Client: My minibinder targets HisH, a subunit of imidazole glycerol phosphate synthase from Alphaproteobacteria.

The target sequence is: MARPNCVVVDYGIGNVFSVLRALERLGFSATLCSDHSKILASDRIILPGVGAFARAASELRARGLDEVIRTFVATGKPFLGICVGMQLLLDASEEFGLSKGLGIIPGTVRMISARDNDGSRCRVPLIGWCPVMETYEGAWRDTPFANLRAANTFYFVHSFQANVVDPSNRIGAHSLGTSAVTSAVVRDNVLGVQFHPERSAEAGHQFLDAFMSQTF

The starting design is: DELDEYAEILGEFLSKEDLEELRKIRNPKIRQQAVYKFAEMAAAGMNDPEEARELIEKIAEIADR

A model of the two together, with the target as the first chain:
């Protein structure tokens, strides 16, 4: 009967007010918070992030939030990482040298390397509205994507992408030239998206509603 | 120079302190990647996707000279 609450993790980084407004518009209780016990007591958390991976990782560690997130994930409660918050789920990023991530989903964040049909390199950053495609049959079953197939075009702006070790962890991709670029990753209760649902209009709101309403 | 042009385009998303740090980066490829991270942050925060695209394209045009 009671709708789940959500904490948006406050580490000084990310489009936090846009995420909060989107959740409030959908009728969910959402708070911006850095307090460890309030985060651990919440039903779901969202880790936002924009900008430099290394700074985001450093800000998490400075607040002890890296360990709080690992503890939260171990409870099995739903977690969503957005953009750099998704990338932080990986072992490391090569952005500006090697920086450690949270190590929740094995893999490495690397610069997008894509080519057009004429063999020339696609320009990064990638920016625009891109449809997200299922990477293998059944990848979206029991995820927030299960009900979004026809309305799955989202706003992307990024130069780096997640390269997961286990291909089953990559559940969504979008096209850039002749390449598939990672859009979404999952491991158990942990979901990461490269797009910005808080900037993706109706599709983004439907995705956030699905994340808040579903167990995965 | 190019960094001053980037600062004009990025406005509040590139502080004077950020600009000073960018000037210290000797590797031009790494410096350009850092400029694009500020551009990504600006674009992710903008309400109008076409305005965000135009911002990224202006940065790219300078980079391509």
């Amino acid at each position: 009967m009671a709708r789940p609450n959500c904490v948006v993790v406050d580490y000084g980084i990310g489009n936090v007010f846009s995420v909060l407004r989107a959740l409030e518009r959908l009728g969910f209780s959402a708070t911006l918070c850095s307090d460890h016990s309030k985060i651990l007591a919440s039903d779901r958390i969202i880790l936002p992030g924009v900008g430099a991976f290394a700074r985001a990782a450093s800000e998490l560690r400075a607040r002890g939030l890296d360990e709080v997130i690992r503890t939260f994930v171990a409870t099995g409660k739903p977690f969503l990482g957005i953009c750099v918050g998704m990338q932080l789920l990986l072992d490391a990023s090569e952005e500006f040298g090697l920086s450690k991530g949270l190590g929740i989903i094995p893999g490495t964040v690397r610069m997008i390397s894509a080519r057009d049909n004429d063999g020339s390199r696609c320009r990064v950053p990638l920016i625009g509205w891109c449809p997200v495609m299922e990477t293998y049959e059944g990848a979206w079953r029991d995820t927030p994507f299960a009900n979004l197939r026809a309305a799955n075009t989202f706003y992307f702006v990024h130069s780096f992408q997640a390269n997961v070790v286990d291909p089953s962890n990559r559940i969504g991709a979008h096209s850039l030239g002749t390449s598939a670029v990672t859009s979404a990753v999952v491991r158990d209760n942990v979901l990461g998206v490269q797009f910005h649902p808080e900037r993706s209009a109706e599709a983004g709101h439907q995705f956030l509603d699905a994340f808040m309403s579903q167990t995965f | 120079d190019e960094l001053d042009e980037y600062a004009e385009i990025l406005g509040e998303f590139l502080s004077k302190e950020d600009l000073e740090e960018l000037r210290k980066i000797r590797n031009p490829k790494i410096r350009q990647q850092a400029v694009y991270k500020f551009a990504e942050m600006a674009a992710a925060g903008m309400n109008d996707p076409e305005e965000a695209r135009e911002l990224i394209e202006k940065i790219a045009e300078i980079a391509d000279r």

How does it sit?

Consultant: Mainly on its third helix. Binder Gln33 and Ala34 lie against target Phe96, while binder Lys37 and Glu40 hydrogen-bond to target loops. The fourth helix reaches toward target Arg123, Pro125 and Ile127. These structures, like every binding effect we discuss, are computed rather than measured.

Client: Binder Glu40 touches target Pro125, Val157 and His158, and hydrogen-bonds to both the backbone and side chain of Ser159. I'm worried glutamine in place of Glu40 might wreck binding. Should I be?

Consultant: Yes, binding is predicted to worsen sharply, and the variant has no reliable placement on the target. Glutamine is similar in size, but it loses the charge and turns one hydrogen-bond acceptor into a donor. The Ser159 site probably wants a carboxylate.

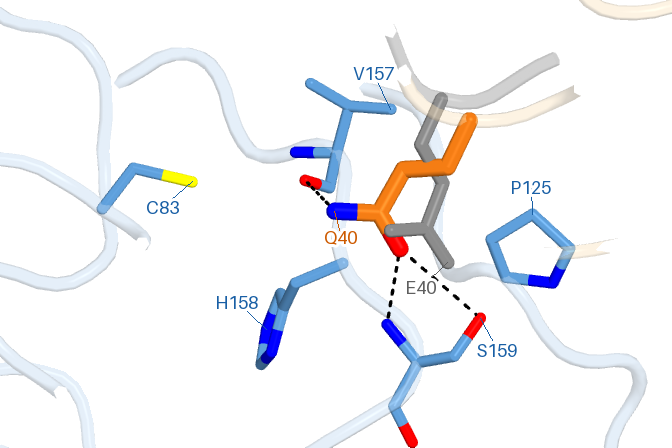
Glutamine in place of Glu40 near target Pro125, Val157, His158 and Ser159, with the old side chain gray, the new one orange and target residues blue. Each close-up shows one of several predicted models, with close polar atoms joined by dashes; some don't hold up in repeat predictions, and the text doesn't count them.

Client: Binder Arg53, in the fourth helix, only grazes target Ile127 and Gly128. Could phenylalanine in place of Arg53 boost affinity?

Consultant: No, predicted binding stays about level. The ring does settle against Ile127, but that hydrophobic contact seems too peripheral to matter. The starting design remains our reference, the best so far.

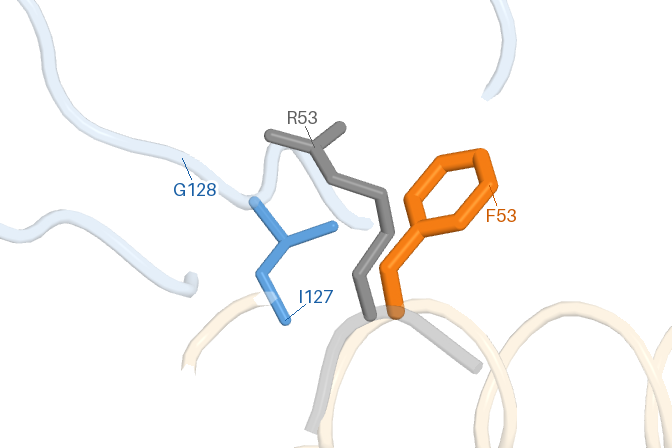
Phenylalanine in place of Arg53, with target Ile127 and Gly128.

Client: Binder Ile30, in the third helix, brushes target Phe96. Describe the consequence of aspartate in place of Ile30.

Consultant: Negligible, by prediction. Aspartate brushes Phe96 too, and binder Glu40 adds some packing against target Ser159. Position 30 is probably exposed enough here to tolerate a charge. The reference stands.

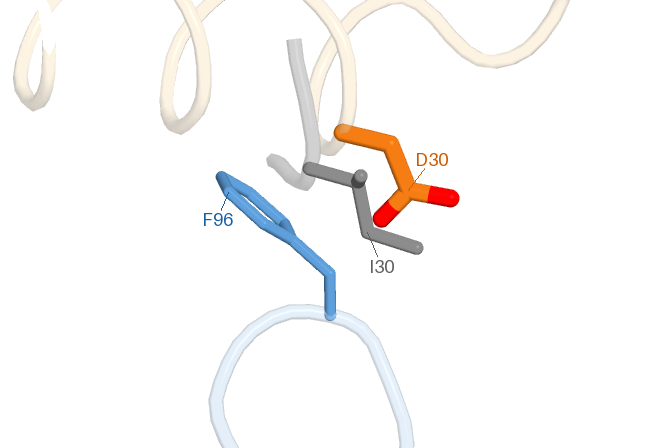
Aspartate in place of Ile30, with target Phe96.

Client: Binder Ala60 rests against target Arg123. I was wondering whether proline in place of Ala60 makes this a weaker binder.

Consultant: Yes, it is predicted to be weaker, and its position on the target becomes uncertain. Proline lacks the backbone hydrogen that a helix uses for bonding, so it probably distorts the fourth helix.

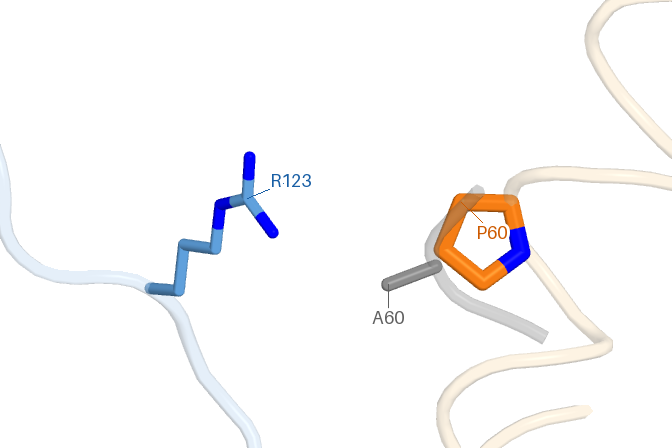
Proline in place of Ala60, with target Arg123.

Client: Binder Lys37 forms a salt bridge with target Glu95, hydrogen-bonds to the Gly51 backbone and lies along Phe96. Should I worry about histidine in place of Lys37?

Consultant: Yes, the predicted loss is large, with no dependable pose. Histidine is shorter and mostly uncharged, so it probably cannot serve Glu95 and Gly51 as lysine's long, positively tipped chain does.

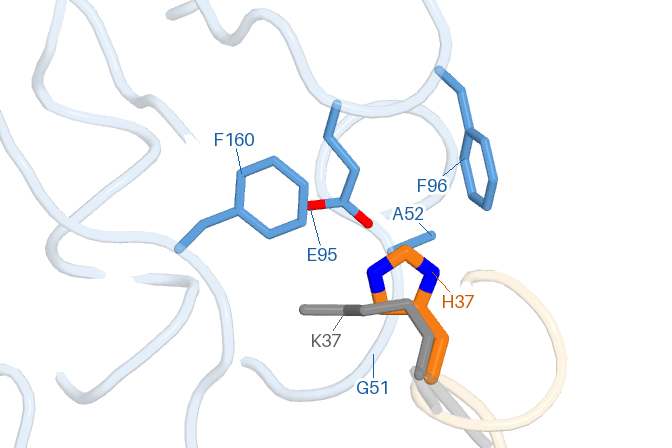
Histidine in place of Lys37, with target Gly51, Glu95 and Phe96.

Client: Binder Glu21, in the second helix, has no lasting contact with the target. Could isoleucine in place of Glu21 strengthen binding?

Consultant: Yes, the predicted gain is large, and this variant becomes the reference. Isoleucine makes no steady contact either, but the binder repositions. Its Tyr6 now hydrogen-bonds to the backbone of target Val124, its Gln33 reaches target Phe160, and its Tyr36 meets target Met111. Contacts with target Val50, Tyr155 and Asn15 are lost. Isoleucine may alter how the binder's helices pack together, though that is an inference.

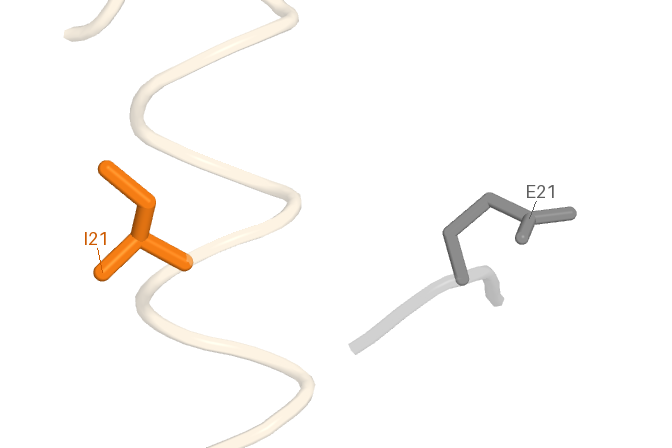
Isoleucine in place of Glu21, with the old binder laid onto the new pose and no target residue close enough to draw.

Client: Binder Lys16, in the same helix, also lacks a steady target contact. What comes of glutamate in place of Lys16?

Consultant: Improvement, as predicted, so the reference now carries Glu16 alongside Ile21. Glutamate stays off the target, and binder Leu55 loses its contact with target Phe96. The contacts don't explain the gain, though a negative charge near the start of a helix can stabilize it.

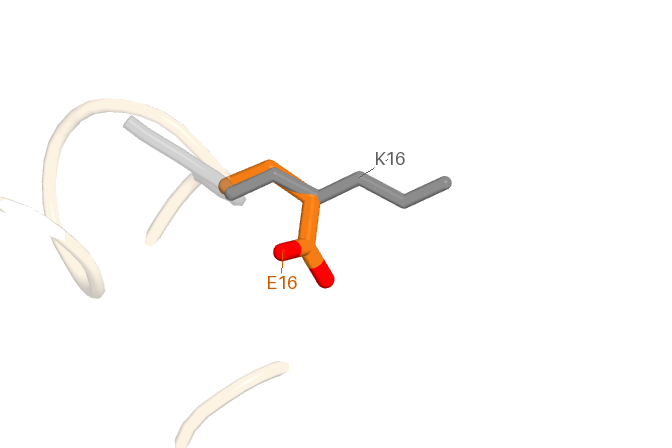
Glutamate in place of Lys16, with no target residue close enough to draw.

Client: Binder Gln33 now nestles among target Phe96, Met111 and Phe160 and hydrogen-bonds to the Phe96 backbone. Does histidine in place of Gln33 make a weaker binder?

Consultant: Yes, a much weaker one in the predictions. Histidine keeps touching Phe96 and Met111 but loses the hydrogen bond and Phe160. The binder shifts, and its Glu5 and Tyr6 give up their bonds to target Arg123 and Val124. A rigid ring probably cannot reproduce the fit of the flexible amide.

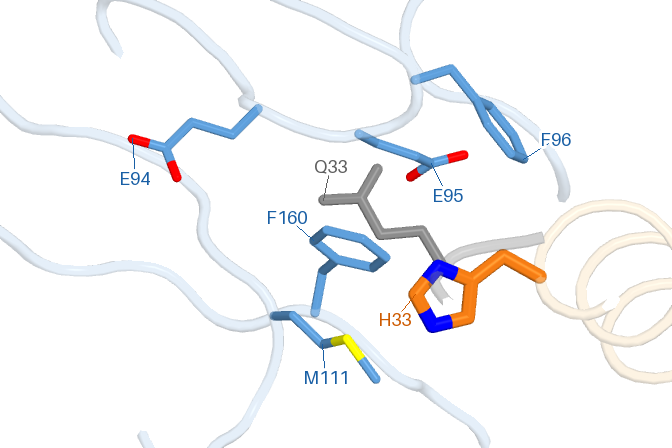
Histidine in place of Gln33, with target Phe96, Met111 and Phe160.

Client: Binder Phe38 is in the third helix but has no consistent target contact. Might leucine in place of Phe38 wreck binding?

Consultant: It might, as binding is predicted to fall steeply. Leucine also stays off the target, but nearby contacts rearrange: binder Ala34 leaves target Phe96, and binder Tyr6 trades packing on target Val124 for Pro125. The large ring may brace the binding helix from within the binder.

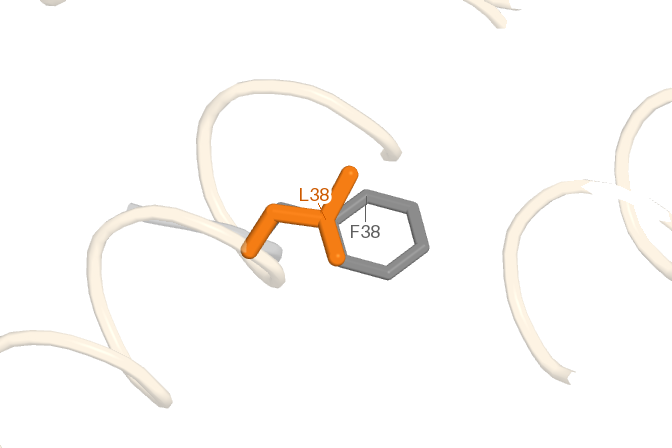
Leucine in place of Phe38, with no target residue close enough to draw.

Client: Binder Met41 lies against target Gly51. Could phenylalanine in place of Met41 raise affinity?

Consultant: No, it is expected to reduce binding greatly. The ring touches target Val50 as well as Gly51, but the pose moves and binder Glu5 and Tyr6 lose their bonds to the target's Arg123 loop. The extra bulk probably suits this spot less well than pliable methionine, despite the added contact.

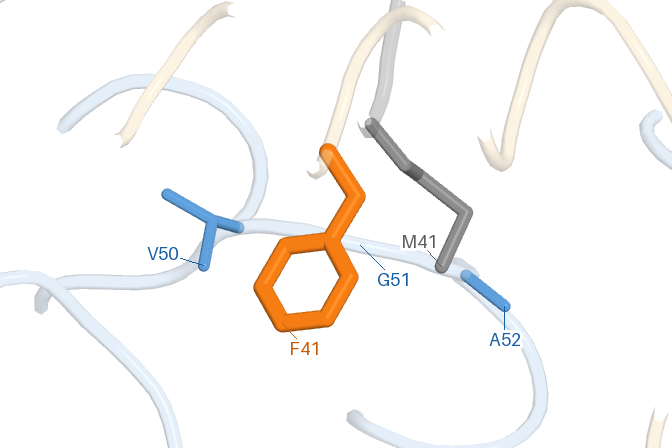
Phenylalanine in place of Met41, with target Val50, Gly51 and Ala52.

Client: Binder Tyr36 spans target Met111 and Val124. Give me a verdict on histidine in place of Tyr36.

Consultant: Decline, and the predicted drop is large. Histidine touches Val124 and Pro125 but misses Met111, and binder Lys37 loses target Phe160. The smaller, more polar ring probably covers this hydrophobic patch poorly.

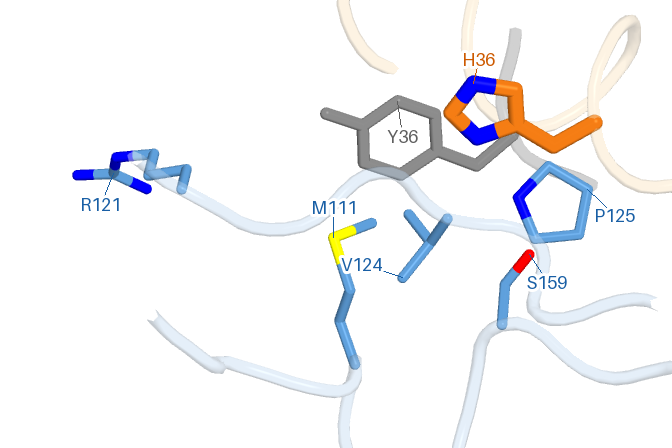
Histidine in place of Tyr36, with target Met111, Val124 and Pro125.

Client: Binder Ile59, in the fourth helix, leans on target Phe96. Would valine in place of Ile59 weaken binding?

Consultant: Yes, considerably, according to the predictions. Valine has no steady target contact. The binder shifts so that its Phe38 meets Phe96, while its Glu5 and Tyr6 lose their bonds to target Arg123 and Val124. Isoleucine's extra carbon seems to supply the necessary reach.

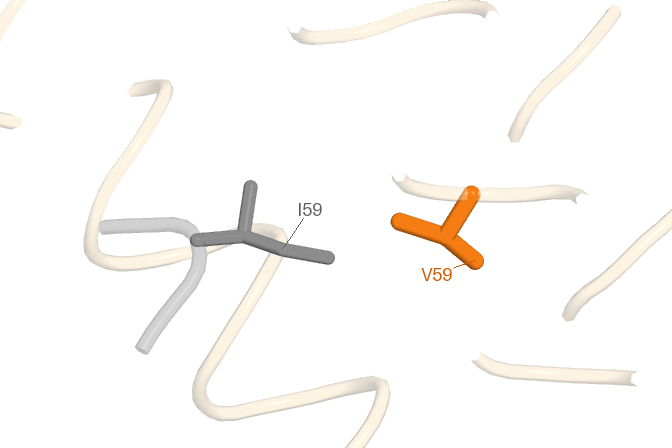
Valine in place of Ile59, with the old binder laid onto the new pose and no target residue close enough to draw.

Client: In this reference, binder Lys37 keeps its bonds to target Glu95 and Gly51 and touches both Phe96 and Phe160. Is asparagine in place of Lys37 cause for worry?

Consultant: Yes, predicted binding deteriorates badly, and no trustworthy pose emerges. Asparagine can hydrogen-bond but is short and neutral. Together with the histidine result, that suggests the site needs length and positive charge.

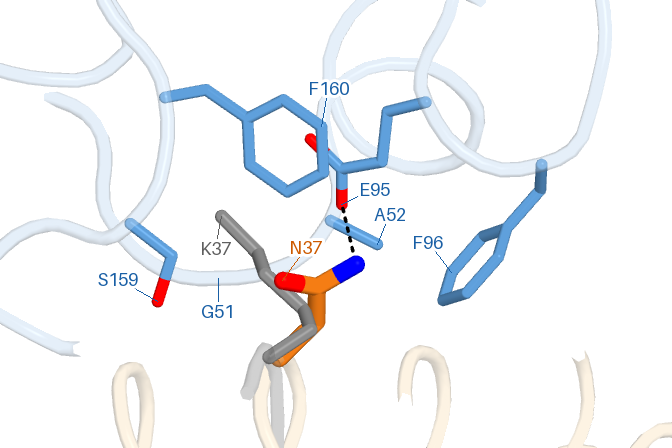
Asparagine in place of Lys37, with target Gly51, Glu95, Phe96 and Phe160.

Client: Binder Glu40 still bonds to target Ser159, beside Pro125, Val157 and His158. Could lysine in place of Glu40 boost binding?

Consultant: No, a severe loss is predicted, with no convincing placement. Lysine reverses the charge, and its side chain cannot accept hydrogen bonds. Like the glutamine result, this points to a need for the carboxylate.

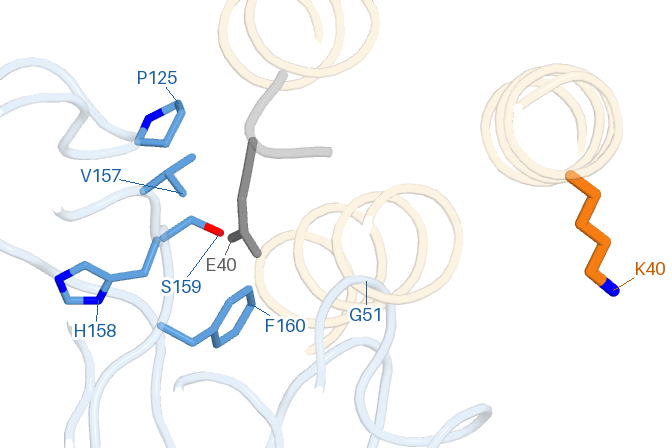
Lysine in place of Glu40, with the variant laid onto the earlier pose beside target Pro125, Val157, His158 and Ser159.

Client: Binder Ile56 began against target Pro125 and Ile127 but has no steady contact in the reference. A verdict on valine in place of Ile56?

Consultant: Improvement, in the predictions, and this variant becomes the reference. Valine stays off the target too. Elsewhere, binder Ile30 settles on target Phe96, binder Gln33 adds a hydrogen bond to the target Glu94 backbone, and binder Met41 meets target Ala52, while binder Met46 and Leu55 lose contacts. A smaller side chain may let the third helix seat more snugly.

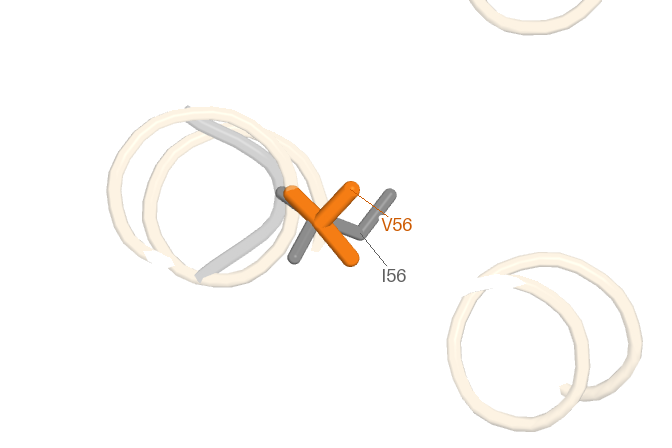
Valine in place of Ile56, with no target residue close enough to draw.

Client: With Val56 present, binder Tyr36 still covers target Met111 and Val124. Does histidine in place of Tyr36 make this reference a weaker binder?

Consultant: Yes, it is modelled as weaker. This time histidine keeps Met111 and hydrogen-bonds to the Val124 backbone, but the binder shifts and its Glu5 and Tyr6 lose their bonds to target Arg123 and Val124. In both backgrounds, tyrosine's larger ring seems the better fit.

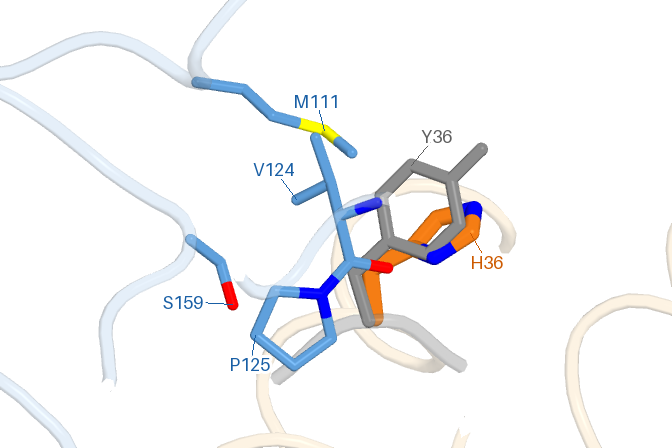
Histidine in place of Tyr36, with target Met111, Val124, Pro125 and Ser159.

Client: Which design is best overall?

Consultant: The one carrying Glu16, Ile21 and Val56. It is predicted to bind far better than the starting design, with a confidently modelled interface, although none of the three mutations steadily touches the target.

Its sequence is: DELDEYAEILGEFLSEEDLEILRKIRNPKIRQQAVYKFAEMAAAGMNDPEEARELVEKIAEIADR

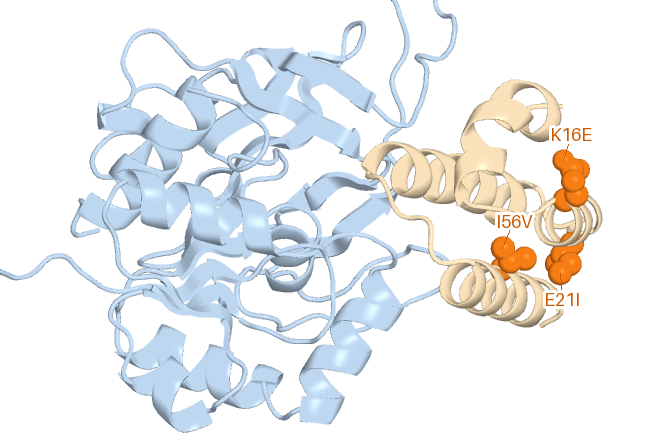
The final complex, with the target pale blue, the binder pale orange and the side chains that differ from the start as orange spheres.

Client: So what does this target want from a binder?

Consultant: The predictions favor a helix carrying two charged anchors: a long, positive lysine at 37 for target Glu95 and Gly51, and a carboxylate at 40 for target Ser159. Around them they favor glutamine at 33 for the backbone of target Glu94 and Phe96, a large aromatic at 36 over target Met111 and Val124, flexible methionine at 41 against target Gly51, and isoleucine at 59 to reach target Phe96. Binder Glu5 and Tyr6 add a hold on the target's Arg123 loop, which several poorer variants lose.

They disfavor neutralizing either anchor, reversing the charge at 40, histidine at 33 or 36, a bulky ring at 41, smaller side chains at 38 or 59, and proline at 60. Positions 30 and 53 look tolerant, at least in the starting design. The predicted gains come from keeping the contact residues and adjusting those away from the interface, which may influence how the binder seats.